The target was an EAL domain-containing protein from Pseudomonadota.

Target sequence: MLTPSHNPQLIRQSKIEQALHQVDIEQEFSLVFQPVIDLRSRRTVAFEALARWSSLELGDVPPCQFIPIAERIGLINRLSTHLLGKALMIAADWPPHISLSFNLSTHDCASDEVAEQIVSIIQESNFDPRRLDLEITETAIMQDVVKVQHSIDRFCRLGCGVALDDFGTGYSSLSQLLSLAFTKIKIDRAFVIGIDENPVSYKIVKSLVALSRDMQLECIVEGVETREELEALISLGCFFVQGYYFARPMCHSDINGWLKENSMAGDVSEASVKR

Starting minibinder sequence: MPKKLTKKQKKEFKDRLFVAFLFFAPDELEKIGTKEEKLEYAKKEARGILKRWAKKHPDEVEQFAEDFLKDIAEFMKEDFGVELKESEIEEILR

All structures and binding outcomes described here were computed, and none was measured.

## Design 1: binder position 22

Leucine 22, in the binder's first helix, was changed to aspartate. The leucine had only grazed target Arg42. On this prediction, the mutation made binding much weaker, and the starting design remained the baseline.

No reliable binding pose emerged. An aspartate might have paired with Arg42, but it also favors a helix less than leucine does. The marginal contact that was given up did not explain so large an effect.

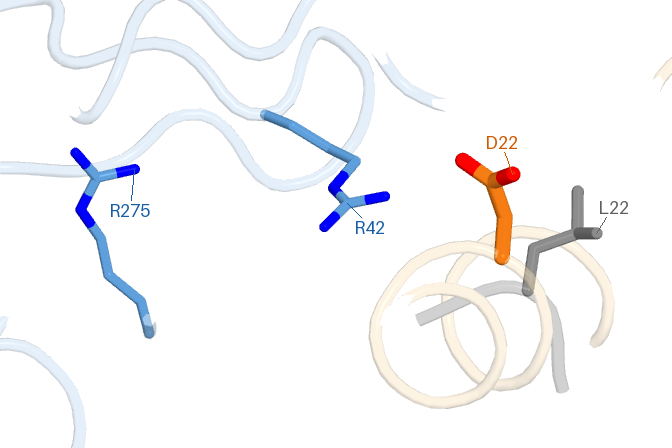
Leucine 22 to aspartate is shown with target Arg42 and Arg275, with the old side chain gray, the new one orange and target residues blue, as in all close-ups. Each close-up shows one of several predicted models, with close polar atoms joined by dashes; only those that persist from model to model count as bonds in the text.

## Design 2: binder positions 18 and 24

Two first-helix mutations were combined: phenylalanine 18 to leucine and phenylalanine 24 to alanine. Phe18 had rested against target Arg275, and Phe24 against Arg227, Leu230 and Glu231. The predicted effect was a far looser hold on the target, and neither mutation was kept.

The binder could not be placed with confidence. Alanine probably left bare much of the target helix surface that the ring had covered, although the loss of Phe18 may also have contributed.

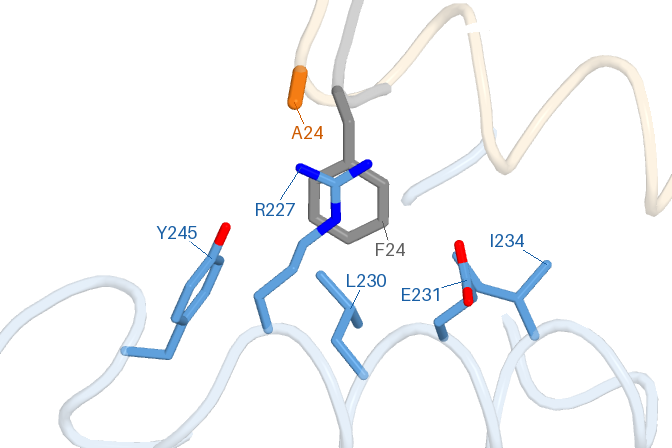
Phenylalanine 24 to alanine is shown with target Arg227, Leu230, Glu231, Ile234 and Tyr245.

## Design 3: binder position 79

Aspartate 79, in the third helix, was changed to glutamate. It had made no persistent contact with the target. With this mutation applied, predicted binding was greatly reduced, so the baseline stood.

Again there was no dependable pose. The mutation preserved the charge and added a single methylene group, and the contacts offered no explanation. The starting pose may simply have been easy to disturb.

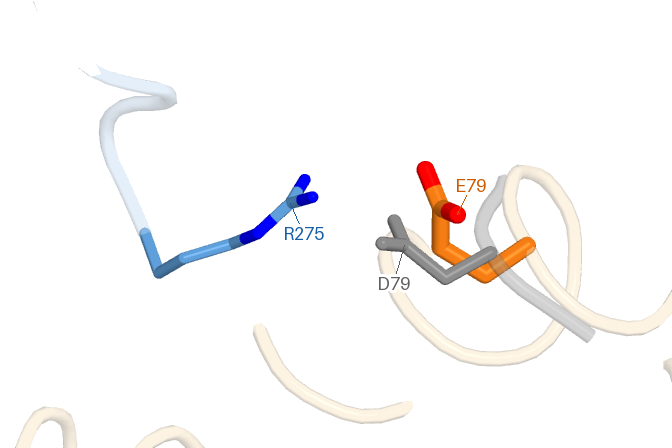
Aspartate 79 to glutamate is shown with target Arg275, with the variant overlaid on the earlier design's pose.

## Design 4: binder positions 23 and 56

Phenylalanine 23 to tryptophan, in the first helix, was paired with lysine 56 to asparagine, in the second. Phe23 had lain against target Leu39, Arg42, Leu230 and Phe246. Lys56 had touched Asp196 and Tyr202 and hydrogen-bonded to the Asp196 backbone. When both were introduced, the computed verdict was a large improvement, and this design became the baseline.

Trp23 retained the phenylalanine's partners, reached Ile37 and hydrogen-bonded to the Leu39 backbone. Asn56 kept only the Tyr202 contact. The pose shifted, giving binder Leu22 a backbone hydrogen bond with target Arg42, while binder Val19 left Arg40 and Phe239 and binder Asp27 lost its salt bridge to Arg42. The larger indole ring, with its hydrogen-bond donor, plausibly fitted this mostly hydrophobic site better, but the two mutations were not tested separately.

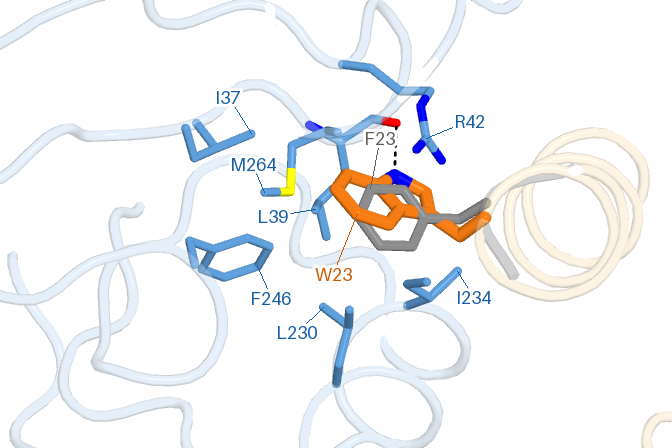
Phenylalanine 23 to tryptophan is shown with target Ile37, Leu39, Arg42, Leu230 and Phe246 among the surrounding residues.

## Design 5: binder positions 24 and 52

The mutations were phenylalanine 24 to tyrosine and, in the second helix, arginine 52 to lysine. Phe24 had covered target Arg227, Leu230 and Glu231. Arg52 had formed a salt bridge with Glu231 while lying near the like-charged Arg227. The main finding was that the pair greatly weakened the modelled interaction, and it was discarded.

Tyr24 hydrogen-bonded to target Tyr245 but left Leu230, and Lys52 kept the salt bridge. Binder Asp27 regained its pairing with Arg42. However, binder Trp23 lost its hydrogen bond to Leu39, and binder Trp53 lost both its hydrogen bond and its packing with Glu231. The new polar contacts apparently did not compensate for disturbing both tryptophans, and either mutation could have been responsible.

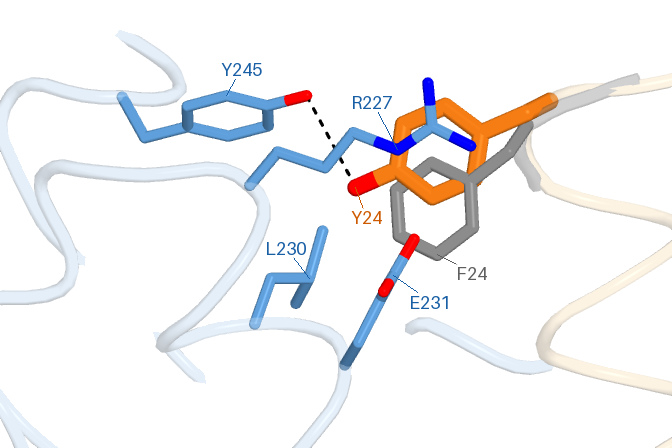
Phenylalanine 24 to tyrosine is shown with target Arg227, Leu230, Glu231 and Tyr245.

## Design 6: binder positions 12 and 16

Glutamate 12 to glutamine and arginine 16 to lysine were both made in the first helix. Glu12 had formed a salt bridge with target Arg213. Arg16, also near Arg213, had touched Ile234, Ser235, Gly237 and Phe239 and hydrogen-bonded to the Ser235 backbone. Together the mutations weakened predicted binding, and design 4 remained the baseline.

Gln12 made no lasting contact. Lys16 no longer lay close to Arg213 and kept the other interactions except that with Gly237, while binder Val19 regained Arg40. Losing the salt bridge was a likely cost, though lysine's smaller head group may have mattered too.

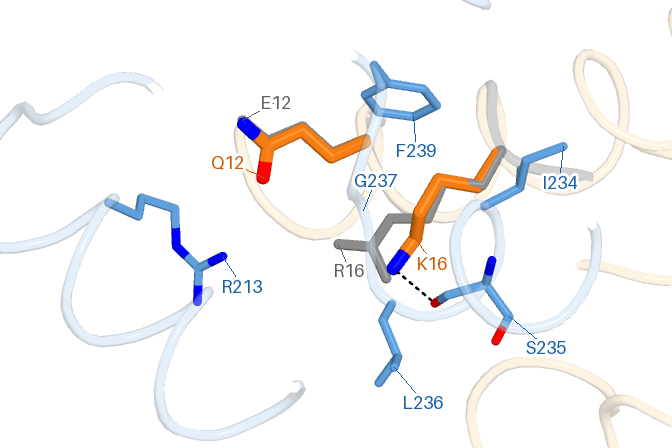
Arginine 16 to lysine and glutamate 12 to glutamine are shown with target Arg213, Ile234, Ser235, Gly237 and Phe239.

## Design 7: binder position 22

Leucine 22 to aspartate was made again, now in the design 4 baseline. Here Leu22 had a backbone hydrogen bond with target Arg42 and leaned on Val268. On this prediction, the mutation made binding stronger, and it was carried forward.

Asp22 preserved the backbone bond and added a hydrogen bond to target Ser272, and binder Val19 recovered its contact with Phe239. A carboxylate seemed well suited to a spot between an arginine and a serine. The same mutation had been strongly unfavorable in design 1, so its value probably depended on the shifted pose that came with Trp23 and Asn56.

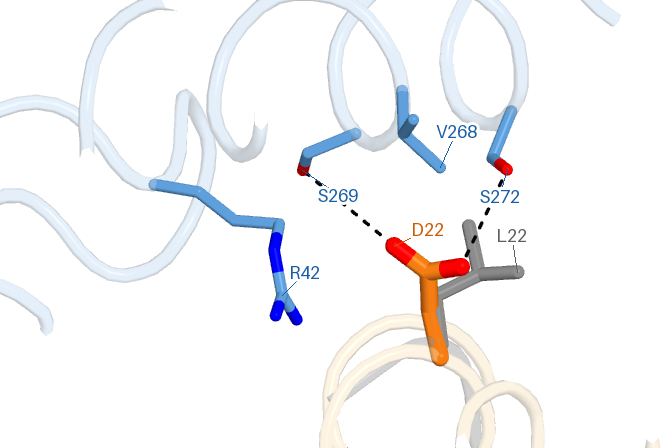
Leucine 22 to aspartate is shown with target Arg42, Val268, Ser269 and Ser272.

## Design 8: binder position 74

Glutamate 74, in the third helix, was changed to isoleucine. It had rested against target Arg275. The computed hold on the target was neither appreciably tighter nor looser, and design 7 remained the baseline.

Ile74 had no stable target partner. The contact with Arg275, at the target's C terminus, therefore appeared to contribute little.

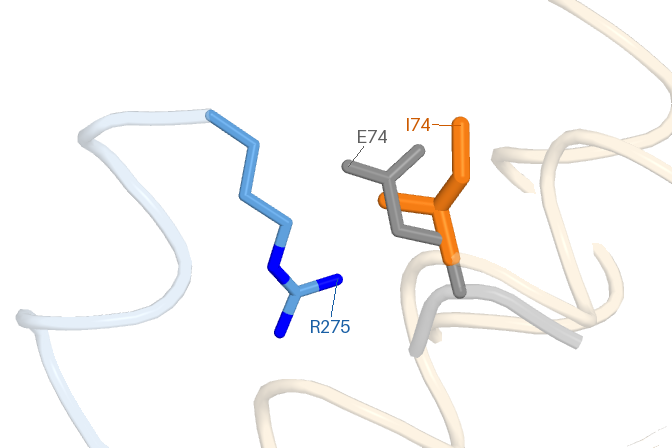
Glutamate 74 to isoleucine is shown with target Arg275.

## Design 9: binder positions 18 and 24

Phenylalanine 18 to tyrosine was combined with phenylalanine 24 to leucine. Phe18 had touched target Ser272, and Phe24 had touched Arg227, Leu230 and Glu231. With both applied, predicted binding was roughly maintained, and the baseline did not change.

Tyr18 made no consistent contact. Leu24 lay against Arg227 and Glu231 and gained a backbone hydrogen bond with Arg227. Binder Trp23 took up the contact with Leu230, and binder Arg52 was no longer close to Arg227. Position 24 thus seemed not to need an aromatic ring, although opposing effects of the two mutations could not be excluded.

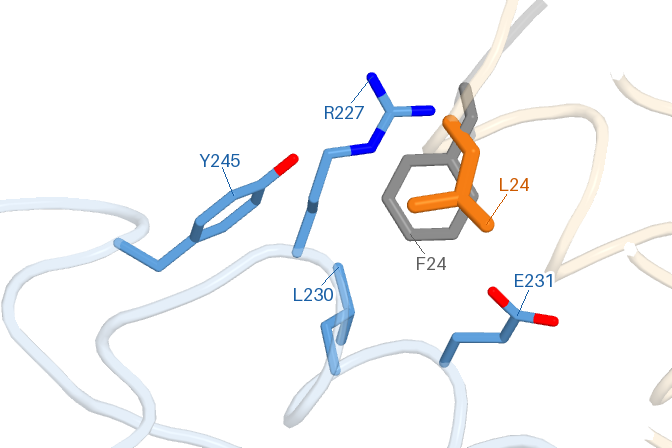
Phenylalanine 24 to leucine is shown with target Arg227, Leu230, Glu231 and Tyr245.

## Design 10: binder positions 12 and 56

The mutations were glutamate 12 to phenylalanine and asparagine 56 to glutamine. In this baseline, Glu12 had only brushed target Arg213, and Asn56 had rested on Tyr202. When the pair was introduced, the computed verdict was severe impairment, and neither was retained.

Phe12 settled against target Gly237 and Phe239, and Gln56 stayed on Tyr202. The pose shifted, with binder Trp23 touching Leu230 and binder Arg16 moving away from Arg213. These changes did not look harmful in themselves. The bulky ring may have drawn the helix into a poorer position, but the longer side chain at 56 was not ruled out.

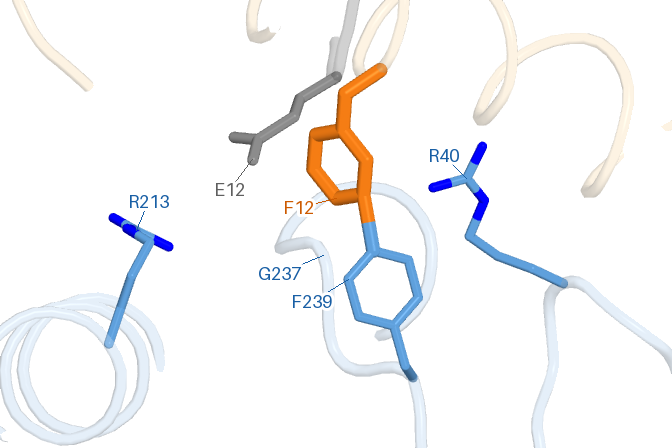
Glutamate 12 to phenylalanine is shown with target Arg40, Arg213, Gly237 and Phe239.

## Design 11: binder positions 19 and 24

Valine 19 to isoleucine, in the first helix, accompanied phenylalanine 24 to leucine. Val19 had contacted target Leu39, Arg40, Ile234 and Phe239, and Phe24 had contacted Arg227, Leu230 and Glu231. The key result was that the pair strengthened the predicted interaction, and both mutations entered the baseline.

Ile19 touched only Arg40 and Ile234. Leu24 behaved as in design 9, with its backbone hydrogen bond to Arg227, and again binder Trp23 reached Leu230 and binder Arg52 was clear of Arg227. Isoleucine may have fitted more snugly or supported the helix better than valine. Because design 9 also altered position 18, the comparison did not isolate its contribution.

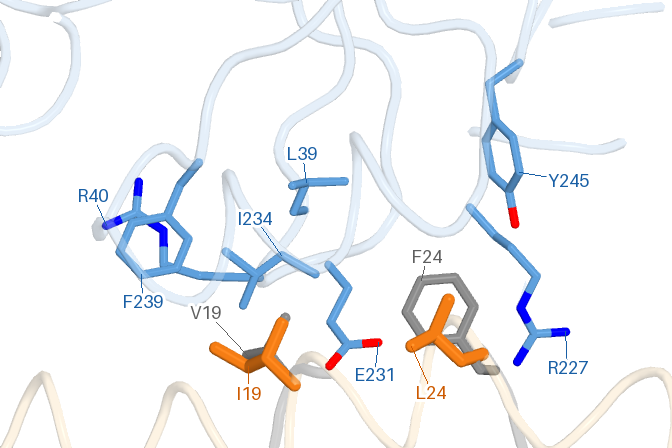
Valine 19 to isoleucine and phenylalanine 24 to leucine are shown with target Leu39, Arg40, Arg227, Glu231, Ile234 and Phe239.

## Design 12: binder position 24

Leucine 24 was changed to lysine. The leucine had lain against target Arg227 and Glu231 and made a backbone hydrogen bond with Arg227. The mutation weakened modelled binding, so design 11 remained the baseline.

Lys24 still touched Arg227 but lost the hydrogen bond and the Glu231 contact. Binder His57 gained a contact with target Ser235. Instead of pairing with the glutamate, the lysine placed its positive charge near the arginine, and repulsion probably added to the cost of the lost contacts.

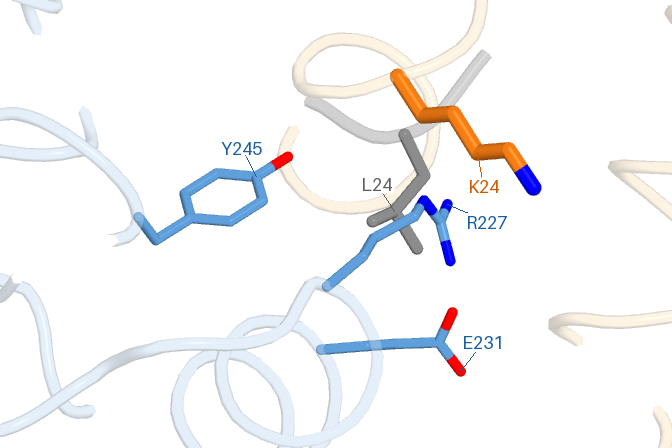
Leucine 24 to lysine is shown with target Arg227, Glu231 and Tyr245.

## Design 13: binder positions 23 and 56

Tryptophan 23 to phenylalanine was combined with asparagine 56 to tyrosine. Trp23 had contacted target Ile37, Leu39, Arg42, Leu230 and Phe246 and hydrogen-bonded to the Leu39 backbone. Asn56 had touched Tyr202. On this prediction, the pair made binding weaker, and the baseline was kept.

Phe23 lost Ile37 and the hydrogen bond, while Tyr56 remained on Tyr202. Binder Asp22 lost a salt bridge it had formed with Arg42, and binder Arg16 no longer packed against Ser235. The result agreed with design 4 in suggesting a preference for tryptophan, but position 56 had changed on both occasions.

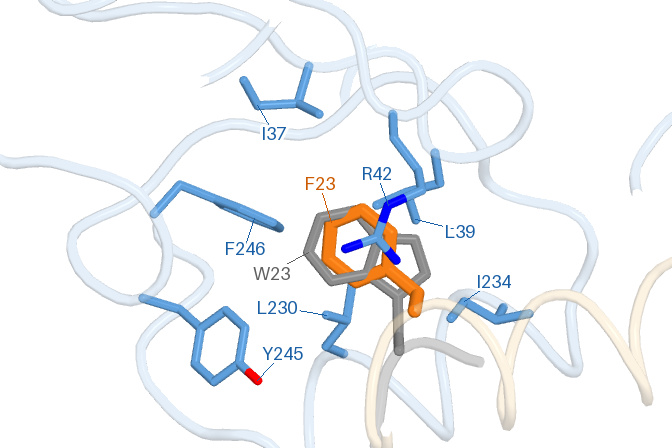
Tryptophan 23 to phenylalanine is shown with target Ile37, Leu39, Arg42, Leu230 and Phe246 among the surrounding residues.

## Design 14: binder positions 12 and 45

The mutations were glutamate 12 to leucine and, in the second helix, glutamate 45 to methionine. The glutamates had formed salt bridges with target Arg213 and Arg227, respectively. The predicted effect was a looser hold on the target, and neither mutation was adopted.

Leu12 found no regular partner, Met45 scarcely reached Arg227, and binder Arg16 lost its packing against Ser235. The nonpolar side chains apparently offered little in return for the two charge pairs, whose separate contributions remained unknown.

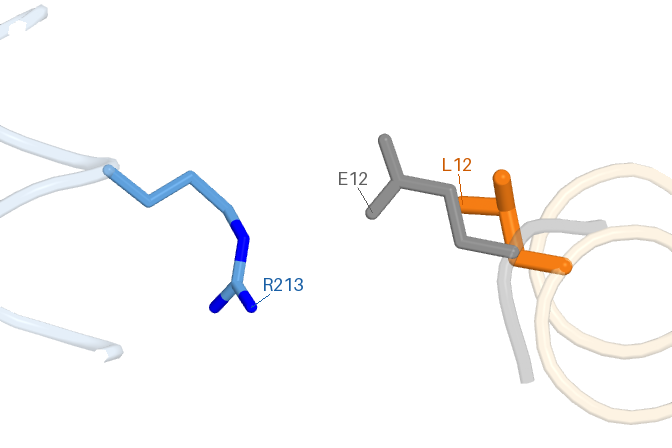
Glutamate 12 to leucine is shown with target Arg213.

## Final design and target preferences

Design 11 was the best overall, with a confidently modelled interface and much stronger predicted binding than the starting design. It carried valine 19 to isoleucine, leucine 22 to aspartate, phenylalanine 23 to tryptophan, phenylalanine 24 to leucine and lysine 56 to asparagine.

Final sequence: MPKKLTKKQKKEFKDRLFIAFDWLAPDELEKIGTKEEKLEYAKKEARGILKRWAKNHPDEVEQFAEDFLKDIAEFMKEDFGVELKESEIEEILR

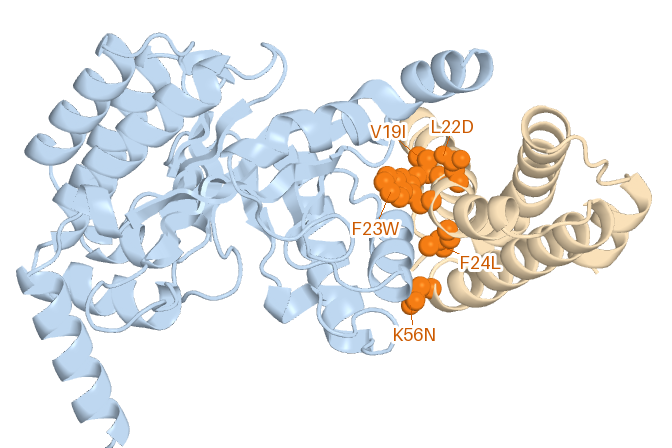
The final complex is shown with the target pale blue, the binder pale orange and the side chains that differ from the start as orange spheres.

The predictions favored a hydrophobic center on the binder's first helix. Trp23 occupied the site formed by target Ile37, Leu39, Arg42, Leu230 and Phe246 and hydrogen-bonded to the Leu39 backbone. Ile19 and Ala20 lay against Ile234, and Leu24 against Arg227 and Glu231. Position 24 accepted leucine or phenylalanine. Lysine there was unfavorable, as were the double mutants containing alanine or tyrosine.

Around this center, the predictions favored acidic binder residues facing the target's arginines: Glu12 with Arg213, Glu45 with Arg227, and Asp22 with Arg42, the last only once Trp23 and Asn56 were present. Binder Arg16 hydrogen-bonded to the Ser235 backbone, Arg52 and Trp53 engaged Glu231, and Asn56 and His57 met Tyr202. Every design that replaced Glu12 or Asn56 fared worse, although each carried a second mutation. The changes the predictions argued against were adding positive charge beside Arg227, removing the glutamates that paired with arginines, and gaining new contacts at the expense of those made by the two tryptophans.